Scientist: The target is a thermonuclease family protein from Enterobacterales, possibly a single domain of it: MTKKGYLLILLLIPSFGFANFSGRVVNVIDGDTVYVLMEGKLVKVRLIGIDAPELGQPFGRRSKQNLLHLTAQKQAEVMTEKQDRFGRWLGTLIIAGKNINTEQVRSGLAWAYRYHGRATNFRFLAIEKKARQANIGLWSSKNPIEPWLWRKQKSGKKSD

The starting design is an 89-residue minibinder: GFDEMFEAMAEIMKIVKKNLKAGIKAMEDLLKKLKKDKKFPKDAAKQLTKLYKRQKKKTGKNPKNFIQILENITKLGFKFQIQEEAKLQ

The predicted pose of the binder on its target:
Amino acid sequence: MTKKGYLLILLLIPSFGFANFSGRVVNVIDGDTVYVLMEGKLVKVRLIGIDAPELGQPFGRRSKQNLLHLTAQKQAEVMTEKQDRFGRWLGTLIIAGKNINTEQVRSGLAWAYRYHGRATNFRFLAIEKKARQANIGLWSSKNPIEPWLWRKQKSGKKSD
Amino acid sequence: GFDEMFEAMAEIMKIVKKNLKAGIKAMEDLLKKLKKDKKFPKDAAKQLTKLYKRQKKKTGKNPKNFIQILENITKLGFKFQIQEEAKLQ
């Protein structure tokens, strides 16, 4: 009677949690995207969980300028979650213990991020609702246009 | 414009780590392009070029020293971007 050996493969699937890093904010592209300088690297960081107006959209420049004021040349910690196919780090920007992602939403200068019309983070949605109730920033406008709808209108093109 | 400059700077920093000569050429080509770019402030392009030339003369002979020059150019470029954003109020 032959015993079958079981090969116990401990699949140590590395949880590719991307390493957090710190660096100096040295560029603000728009209201949700910056460059961070870290030891000879200039890396693009997208503020995860939020969606700022496009630069050509109402409040786009104000959103960018607020991010400039919050971050300009300051040392930041980047709490990474993932890297997209274009090499952007998607993460949370922390400066002096302050969460800059939430500050953009709290100031009414970014939306809580939505996937198929649904907010992906309840805390960001709650912060957005408070900014709406207070008529802060973009919420001082009647019927502000969501950035993803703005992008669709401007492209005029549907490839899928 | 400034966004194209910072994207180019990010790429140049990668190039320098692999090939210093190519990185130097890429940086010098970028500075020439900025001087000709009507949408880029002429005084900023002049000051970035001046800083680059001064620092390259002193310390630009190895990849580590050249990376530091690129970092200093990046920081000065951002100072000019902040100034230009203030003018558009």
């Amino acid at each position: 009677m032959t015993k079958k050996g079981y090969l116990l493969i401990l699949l140590l699937i590395p949880s590719f949690g991307f390493a957090n890093f710190s660096g100096r904010v040295v560029n603000v592209i728009d209201g949700d995207t910056v460059y961070v300088l870290m030891e000879g690297k200039l890396v693009k960081v997208r503020l995860i969980g939020i969606d700022a107006p496009e630069l050509g959209q109402p409040f786009g420049r104000r959103s960018k300028q607020n991010l400039l004021h919050l971050t300009a040349q300051k040392q930041a910690e980047v709490m990474t979650e993932k890297q997209d196919r274009f090499g952007r780090w998607l993460g949370t920007l922390i400066i002096a213990g302050k969460n800059i992602n939430t500050e953009q939403v709290r100031s009414g200068l970014a939306w809580a991020y939505r996937y198929h019309g649904r907010a992906t983070n309840f805390r960001f949605l709650a912060i957005e609702k408070k900014a709406r109730q207070a008529n802060i920033g973009l919420w001082s406008s009647k019927n502000p246009i969501e950035p993803w709808l703005w992008r669709k209108q401007k492209s005029g093109k549907k490839s899928d | 414009g400034f966004d194209e400059m910072f994207e180019a700077m990010a790429e140049i920093m990668k190039i320098v780590k692999k090939n210093l000569k190519a990185g130097i050429k890429a940086m010098e080509d970028l500075l020439k392009k900025l001087k000709k770019d009507k949408k880029f402030p002429k005084d900023a392009a002049k000051q970035l070029t001046k800083l680059y030339k001064r620092q390259k003369k002193k310390t630009g002979k190895n990849p580590k020293n050249f990376i530091q020059i690129l970092e200093n150019i990046t920081k000065l470029g951002f100072k000019f971007q902040i100034q230009e954003e203030a003018k558009l109020q």

Where do they meet?

Colleague: Binder helices 1 and 4 lie across the target's strands, around V26, N27, Y35, L37 and L42, and beside the loop at G40. Helix 4 continues along the target helix carrying R61, K64 and L68. Every structure and every effect on binding here is a computational judgment, with nothing measured.

Scientist: Binder L88, near the end of helix 4, rests against target R61. Does L88->Q leave the target bound more firmly than the starting design does?

Colleague: No, far less firmly by prediction, so the start remains the incumbent. The variant can't be placed reliably on the target. Leucine probably covers the hydrocarbon stretch of the arginine better than polar glutamine can.

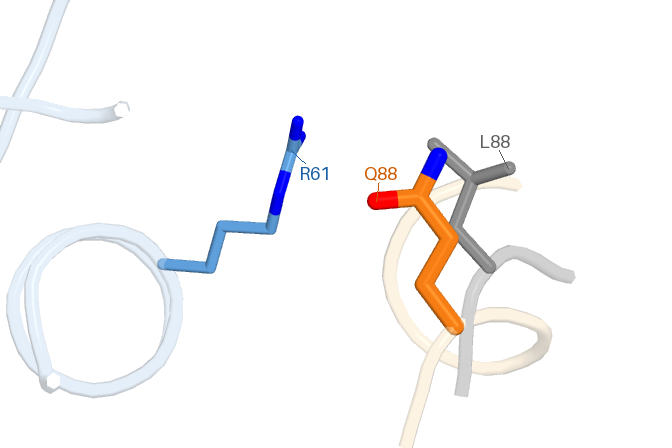
L88->Q beside target R61, with the old side chain gray, the new one orange and target residues blue. Dashes in these pictures mark polar contacts in a single prediction; the discussion ignores those that don't recur across predictions.

Scientist: Binder K14, in helix 1, has no consistent target contact. Is K14->E deleterious to binding?

Colleague: No, it is predicted to be advantageous, and this variant becomes the incumbent. E14 grazes target G40 and K41, while binder K75 gains a backbone hydrogen bond with target Q73. A negative charge plausibly suits the neighbourhood of K41 better than another positive one.

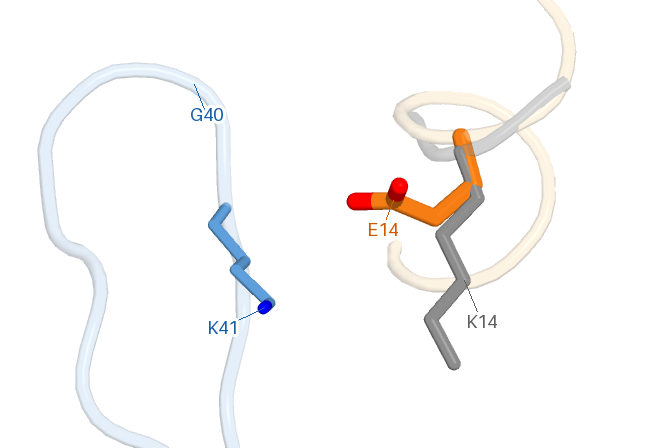
K14->E with target G40 and K41.

Scientist: Binder E7, also in helix 1, forms a salt bridge with target K44. I need a binder at least as good as the incumbent. Does E7->K clear that bar?

Colleague: No, it is predicted to fall far short. K7 only brushes target Y35, and both the salt bridge and binder K75's bond to target Q73 disappear. The reversal likely turns attraction to K44 into repulsion.

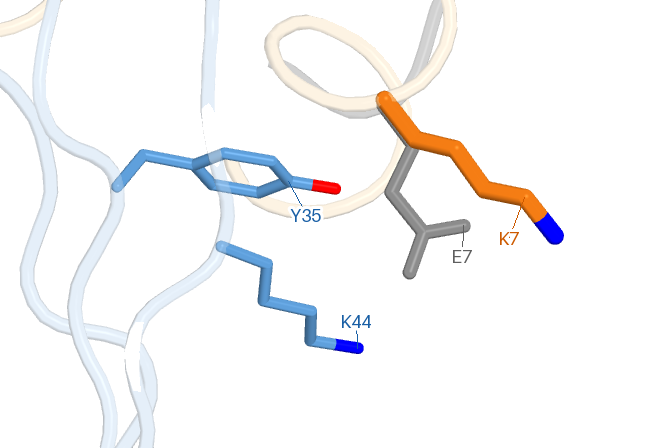
E7->K with target Y35 and K44.

Scientist: Binder F78, in helix 4, nestles among target V25, V26, N27, L68, A72 and Q73. Would F78->W hurt how the binder sticks?

Colleague: Yes, it's predicted to hurt badly, and no trustworthy bound arrangement emerges. My inference is that this hollow between strand and helix fits a phenyl ring but has no room for the larger indole.

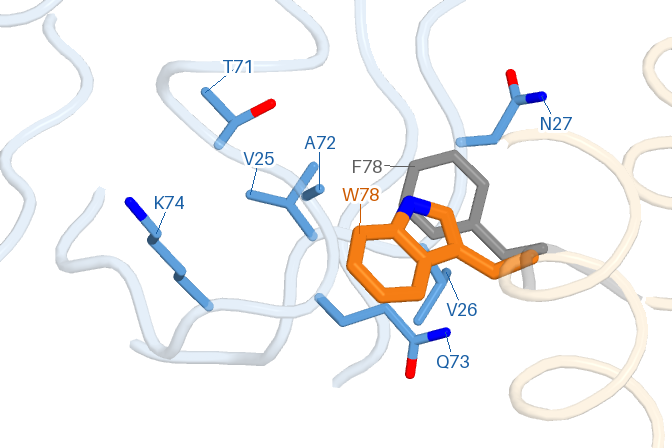
F78->W laid onto the earlier design's pose, with target V25, V26, N27, A72 and Q73.

Scientist: Binder D3, early in helix 1, only skims target N27, V28 and I29. Is the binder improved by D3->N?

Colleague: It appears so in the prediction, and the mutation is carried forward. N3 hydrogen-bonds to target N27 and to the backbone of I29, and leans on I29 too. Binder A10 and M13 gain contact with target Y35 and L42, respectively. Unlike aspartate, asparagine can donate hydrogen bonds as well as accept them, which may suit this stretch of strand.

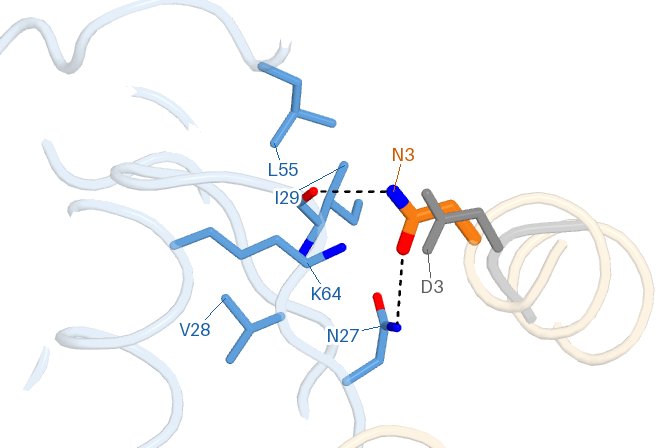
D3->N with target N27, V28 and I29.

Scientist: Binder K79, in helix 4, makes glancing contact with target Q73. Where does K79->Y land relative to the incumbent?

Colleague: Below it, as modelled. The tyrosine engages Q73 just as faintly, and binder I67 loses contact with target G40. The ring seems to add bulk without finding a partner, though the contacts don't clearly explain the drop.

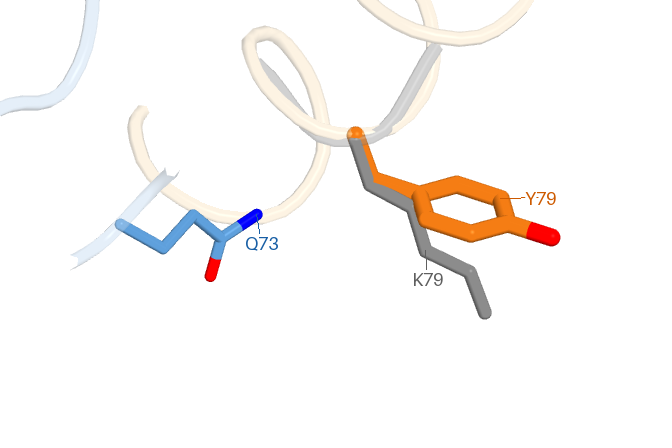
K79->Y with target Q73.

Scientist: Binder E71, in helix 4, lies against target L37 and hydrogen-bonds to the backbone of G40. I'm curious whether E71->N holds the target more firmly than the incumbent does.

Colleague: No, the predicted hold is weaker. N71 keeps both interactions, so the contacts leave this unexplained. Glutamate's charge or longer reach may matter.

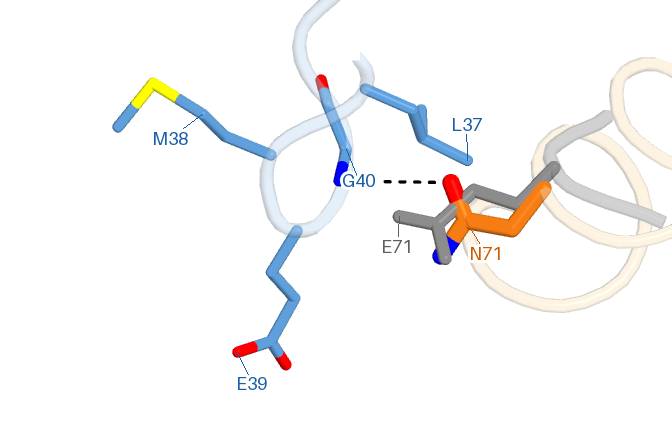
E71->N with target L37, M38, E39 and G40.

Scientist: Binder M13, in helix 1, sits against target L37, K41 and L42. Is M13->W deleterious?

Colleague: Yes, strongly so in the prediction. W13 keeps those neighbours and adds target G40, including a hydrogen bond to its backbone, while binder E7 gains packing and a hydrogen bond with target Y35. Binder K17 and I67, however, lose their contacts with G40. The bulky ring may disturb how the binder seats against this loop, despite the added contacts.

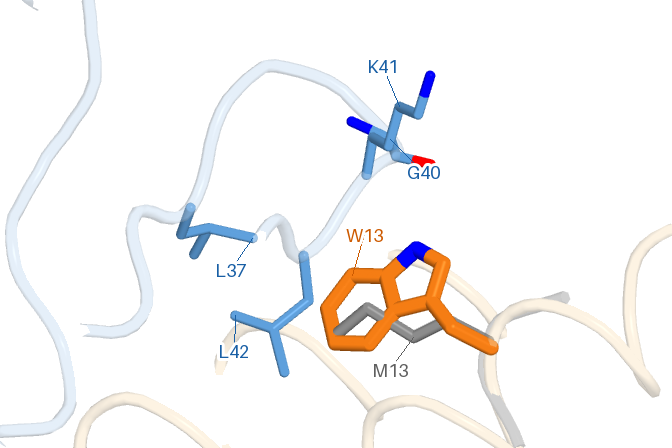
M13->W with target L37, G40, K41 and L42.

Scientist: Binder T74, in helix 4, is tucked against target V26 and L42. Is the T74->K variant at least as good as the incumbent?

Colleague: No, it is computed to fall far short, with no dependable placement on the target. A long, charged side chain probably can't fit where compact threonine meets those hydrophobic residues.

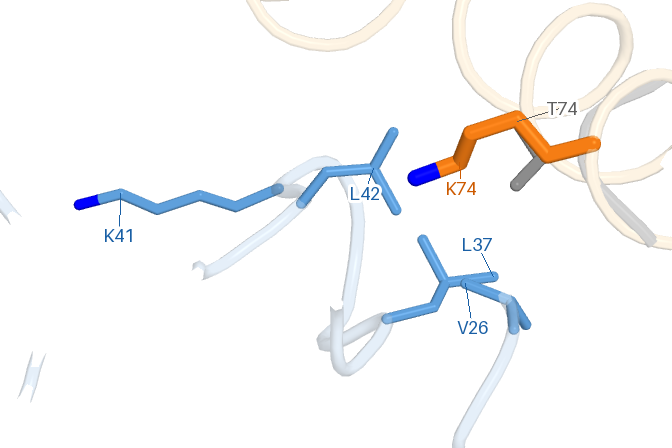
T74->K laid onto the earlier design's pose, with target V26, L37, K41 and L42.

Scientist: Binder I82, further along helix 4, contacts target A72. Would I82->S hurt binding?

Colleague: Yes, it's expected to hurt. S82 loses A72 and only grazes target L68. Serine is likely too small and polar to cover this nonpolar patch.

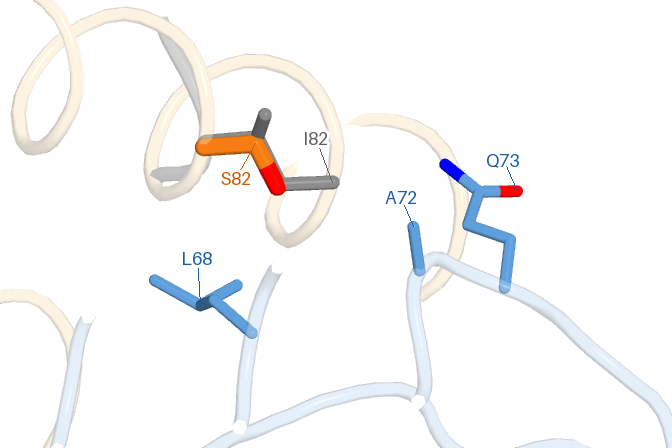
I82->S with target L68, A72 and Q73.

Scientist: The incumbent still has E71, touching target L37 and bonded to the G40 backbone. Is it improved by E71->I?

Colleague: It appears not; predicted binding worsens greatly. I71 touches L37 and G40, but its side chain can't hydrogen-bond. Binder M13 also loses target L37 and K41, and binder I67 loses G40. Asparagine keeps the bond and costs less, which suggests that a polar link to this loop matters.

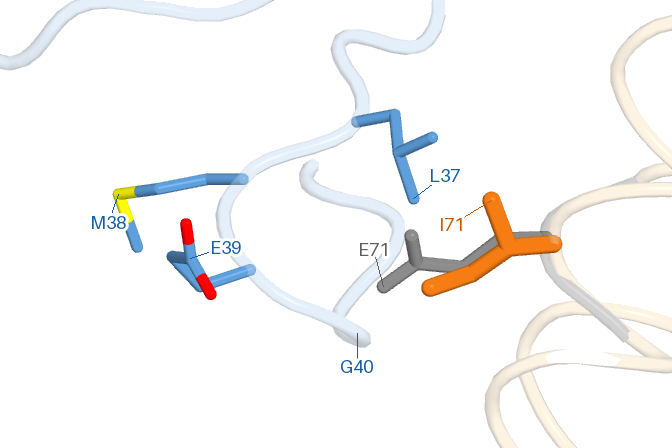
E71->I with target L37, M38, E39 and G40.

Scientist: Binder F6, in helix 1, lies on target V26, N27 and Y35. Where does F6->I land against the incumbent?

Colleague: Above it in the prediction, so it takes over. I6 keeps N27 and Y35 and trades V26 for L42. Binder F2 gains a backbone hydrogen bond with target N27, and binder E7 now touches and hydrogen-bonds to target Y35. In exchange, binder N3 loses its bond to N27, and binder M13 loses target L37. The smaller, branched side chain may let helix 1 settle more comfortably on the strands.

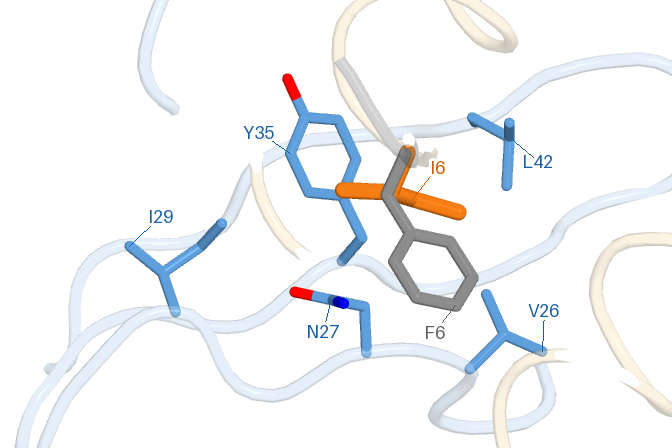
F6->I with target V26, N27, I29, Y35 and L42.

Scientist: Binder M13 now touches target K41 and L42. Does M13->L leave the target bound more firmly?

Colleague: No, about as firmly by prediction, so methionine stays. L13 touches target G40 and L42. Binder F78 and Q81 gain packing against target T71 and N27, respectively, while binder I67 loses G40. Taken with the tryptophan round, this suggests room for a medium-sized hydrophobic residue.

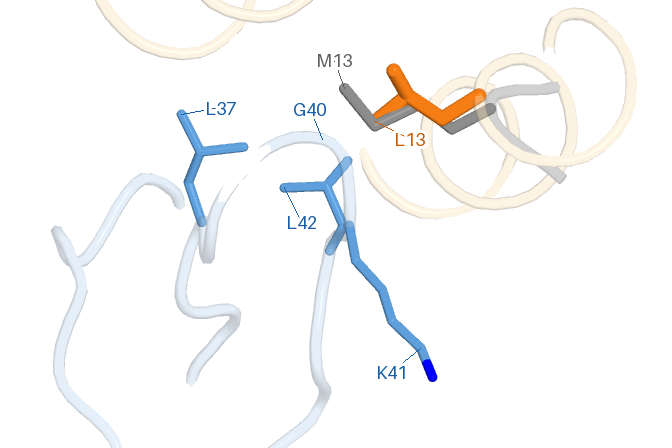
M13->L with target L37, G40, K41 and L42.

Scientist: Binder K17, in helix 1, hydrogen-bonds to the backbone of target G40. Is K17->N deleterious?

Colleague: No, it is modelled as neutral, and the incumbent stands. N17 has no lasting target contact, and binder K75 comes away from target R24. A hydrogen bond from a flexible lysine at the rim may be worth little, since water competes for it.

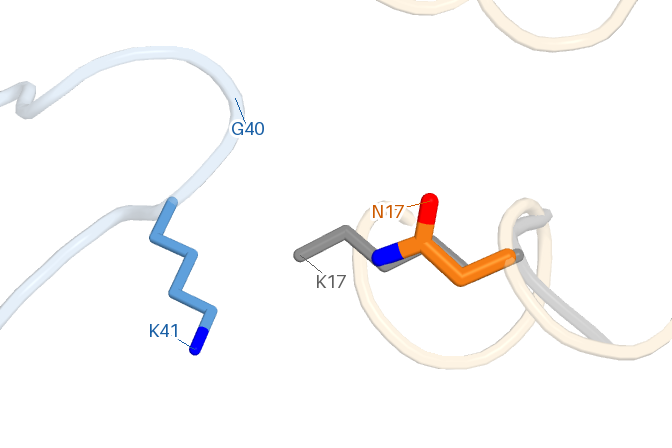
K17->N with target G40 and K41.

Scientist: Binder Q81, in helix 4, hydrogen-bonds to target N27 and the V28 backbone, and rests on L68. Does Q81->L clear the bar the incumbent sets?

Colleague: No, it is predicted to miss by a wide margin, and its position on the target is uncertain. Leucine could suit L68, but it can't replace the amide's hydrogen bonds and would likely leave polar target groups without partners.

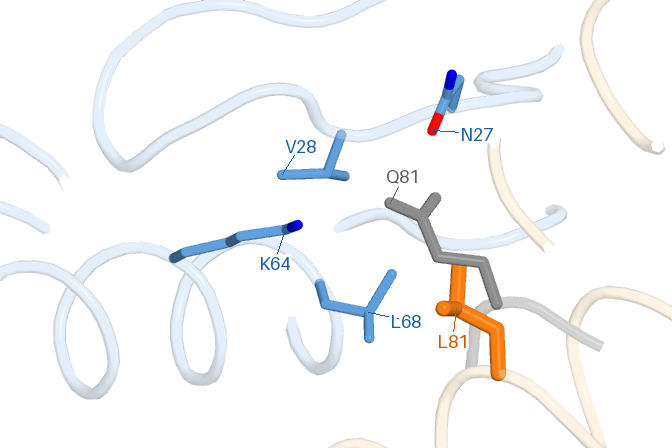
Q81->L with target N27, V28, K64 and L68.

Scientist: Binder K79 now leans on target Q73. Would K79->Q hurt how the binder sticks?

Colleague: No, the prediction shows no real effect, and lysine stays. Q79 makes no persistent target contact, so touching Q73 seems dispensable. This position apparently tolerates a flexible polar side chain better than tyrosine's ring.

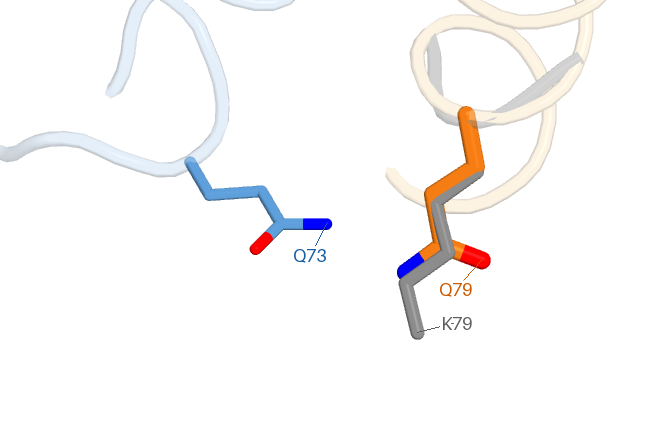
K79->Q with target Q73.

Scientist: Binder K75, in helix 4, lies along target R24 and L37. Is the binder improved by K75->Y?

Colleague: It appears not; predicted binding is about the same, and the mutation isn't kept. Y75 retains both contacts and adds target V26, while binder M13 regains target L37. Lysine's hydrocarbon stem may already provide the packing that is useful here.

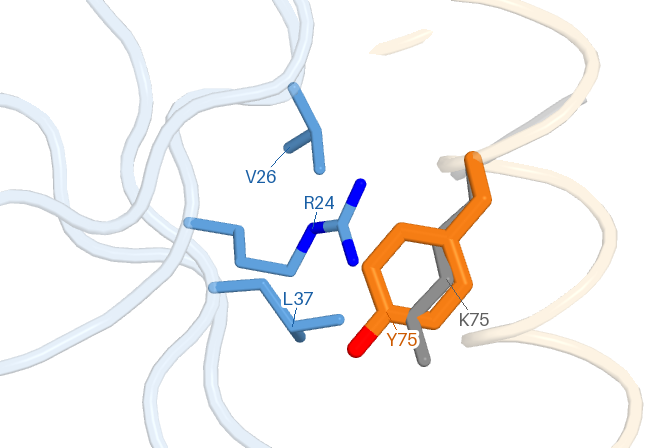
K75->Y with target R24, V26 and L37.

Scientist: Binder F2, at the start of helix 1, hydrogen-bonds through its backbone to target N27. Where does F2->Y land?

Colleague: On par with the incumbent, as computed, so phenylalanine stays. Y2 makes the same bond, which presumably depends little on an extra side-chain hydroxyl.

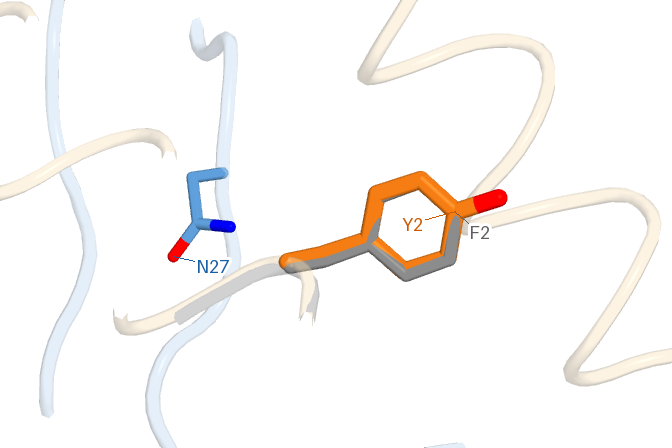
F2->Y with target N27.

Scientist: Which design comes out best overall?

Colleague: The one carrying K14->E, D3->N and F6->I. It is predicted to bind far better than the start, with a confidently modelled interface. Its sequence is: GFNEMIEAMAEIMEIVKKNLKAGIKAMEDLLKKLKKDKKFPKDAAKQLTKLYKRQKKKTGKNPKNFIQILENITKLGFKFQIQEEAKLQ

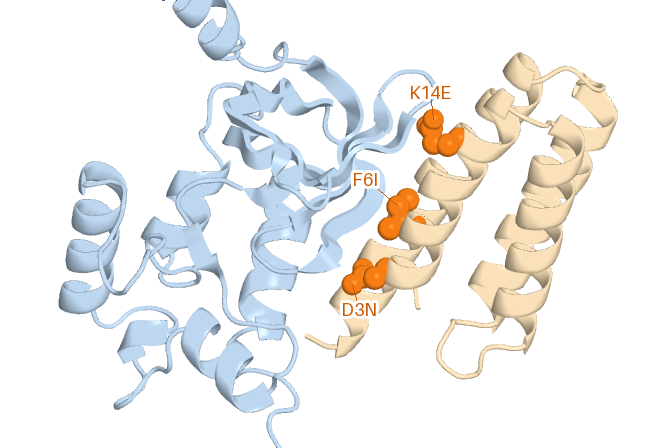
The whole final complex, with the target pale blue, the binder pale orange and the side chains that differ from the start as orange spheres.

Scientist: So what does this target want from a binder?

Colleague: On binder helix 4, the predictions favor close-fitting packing: compact T74 against target V26 and L42, F78 between the target's strand and helix, and hydrophobic I82 and L88 against target A72 and R61. They also favor polar partners for the target's backbone, with binder Q81 at V28 and the neighbouring N27, and binder E71 at G40.

On helix 1, they favor asparagine at 3 for the backbone of target I29, isoleucine over phenylalanine at 6, and methionine or leucine at 13. Glutamate is preferred to lysine at 7 and 14, near target K44 and K41. Binder positions 2, 17, 75 and 79 each accept a substitution with little predicted change.

The predictions argue against tryptophan at 13 or 78, tyrosine at 79, lysine at 7 or 74, and polar replacements at 82 or 88. They also disfavor nonpolar side chains that remove the hydrogen bonds at 71 or 81, and at 71 even asparagine falls short of glutamate.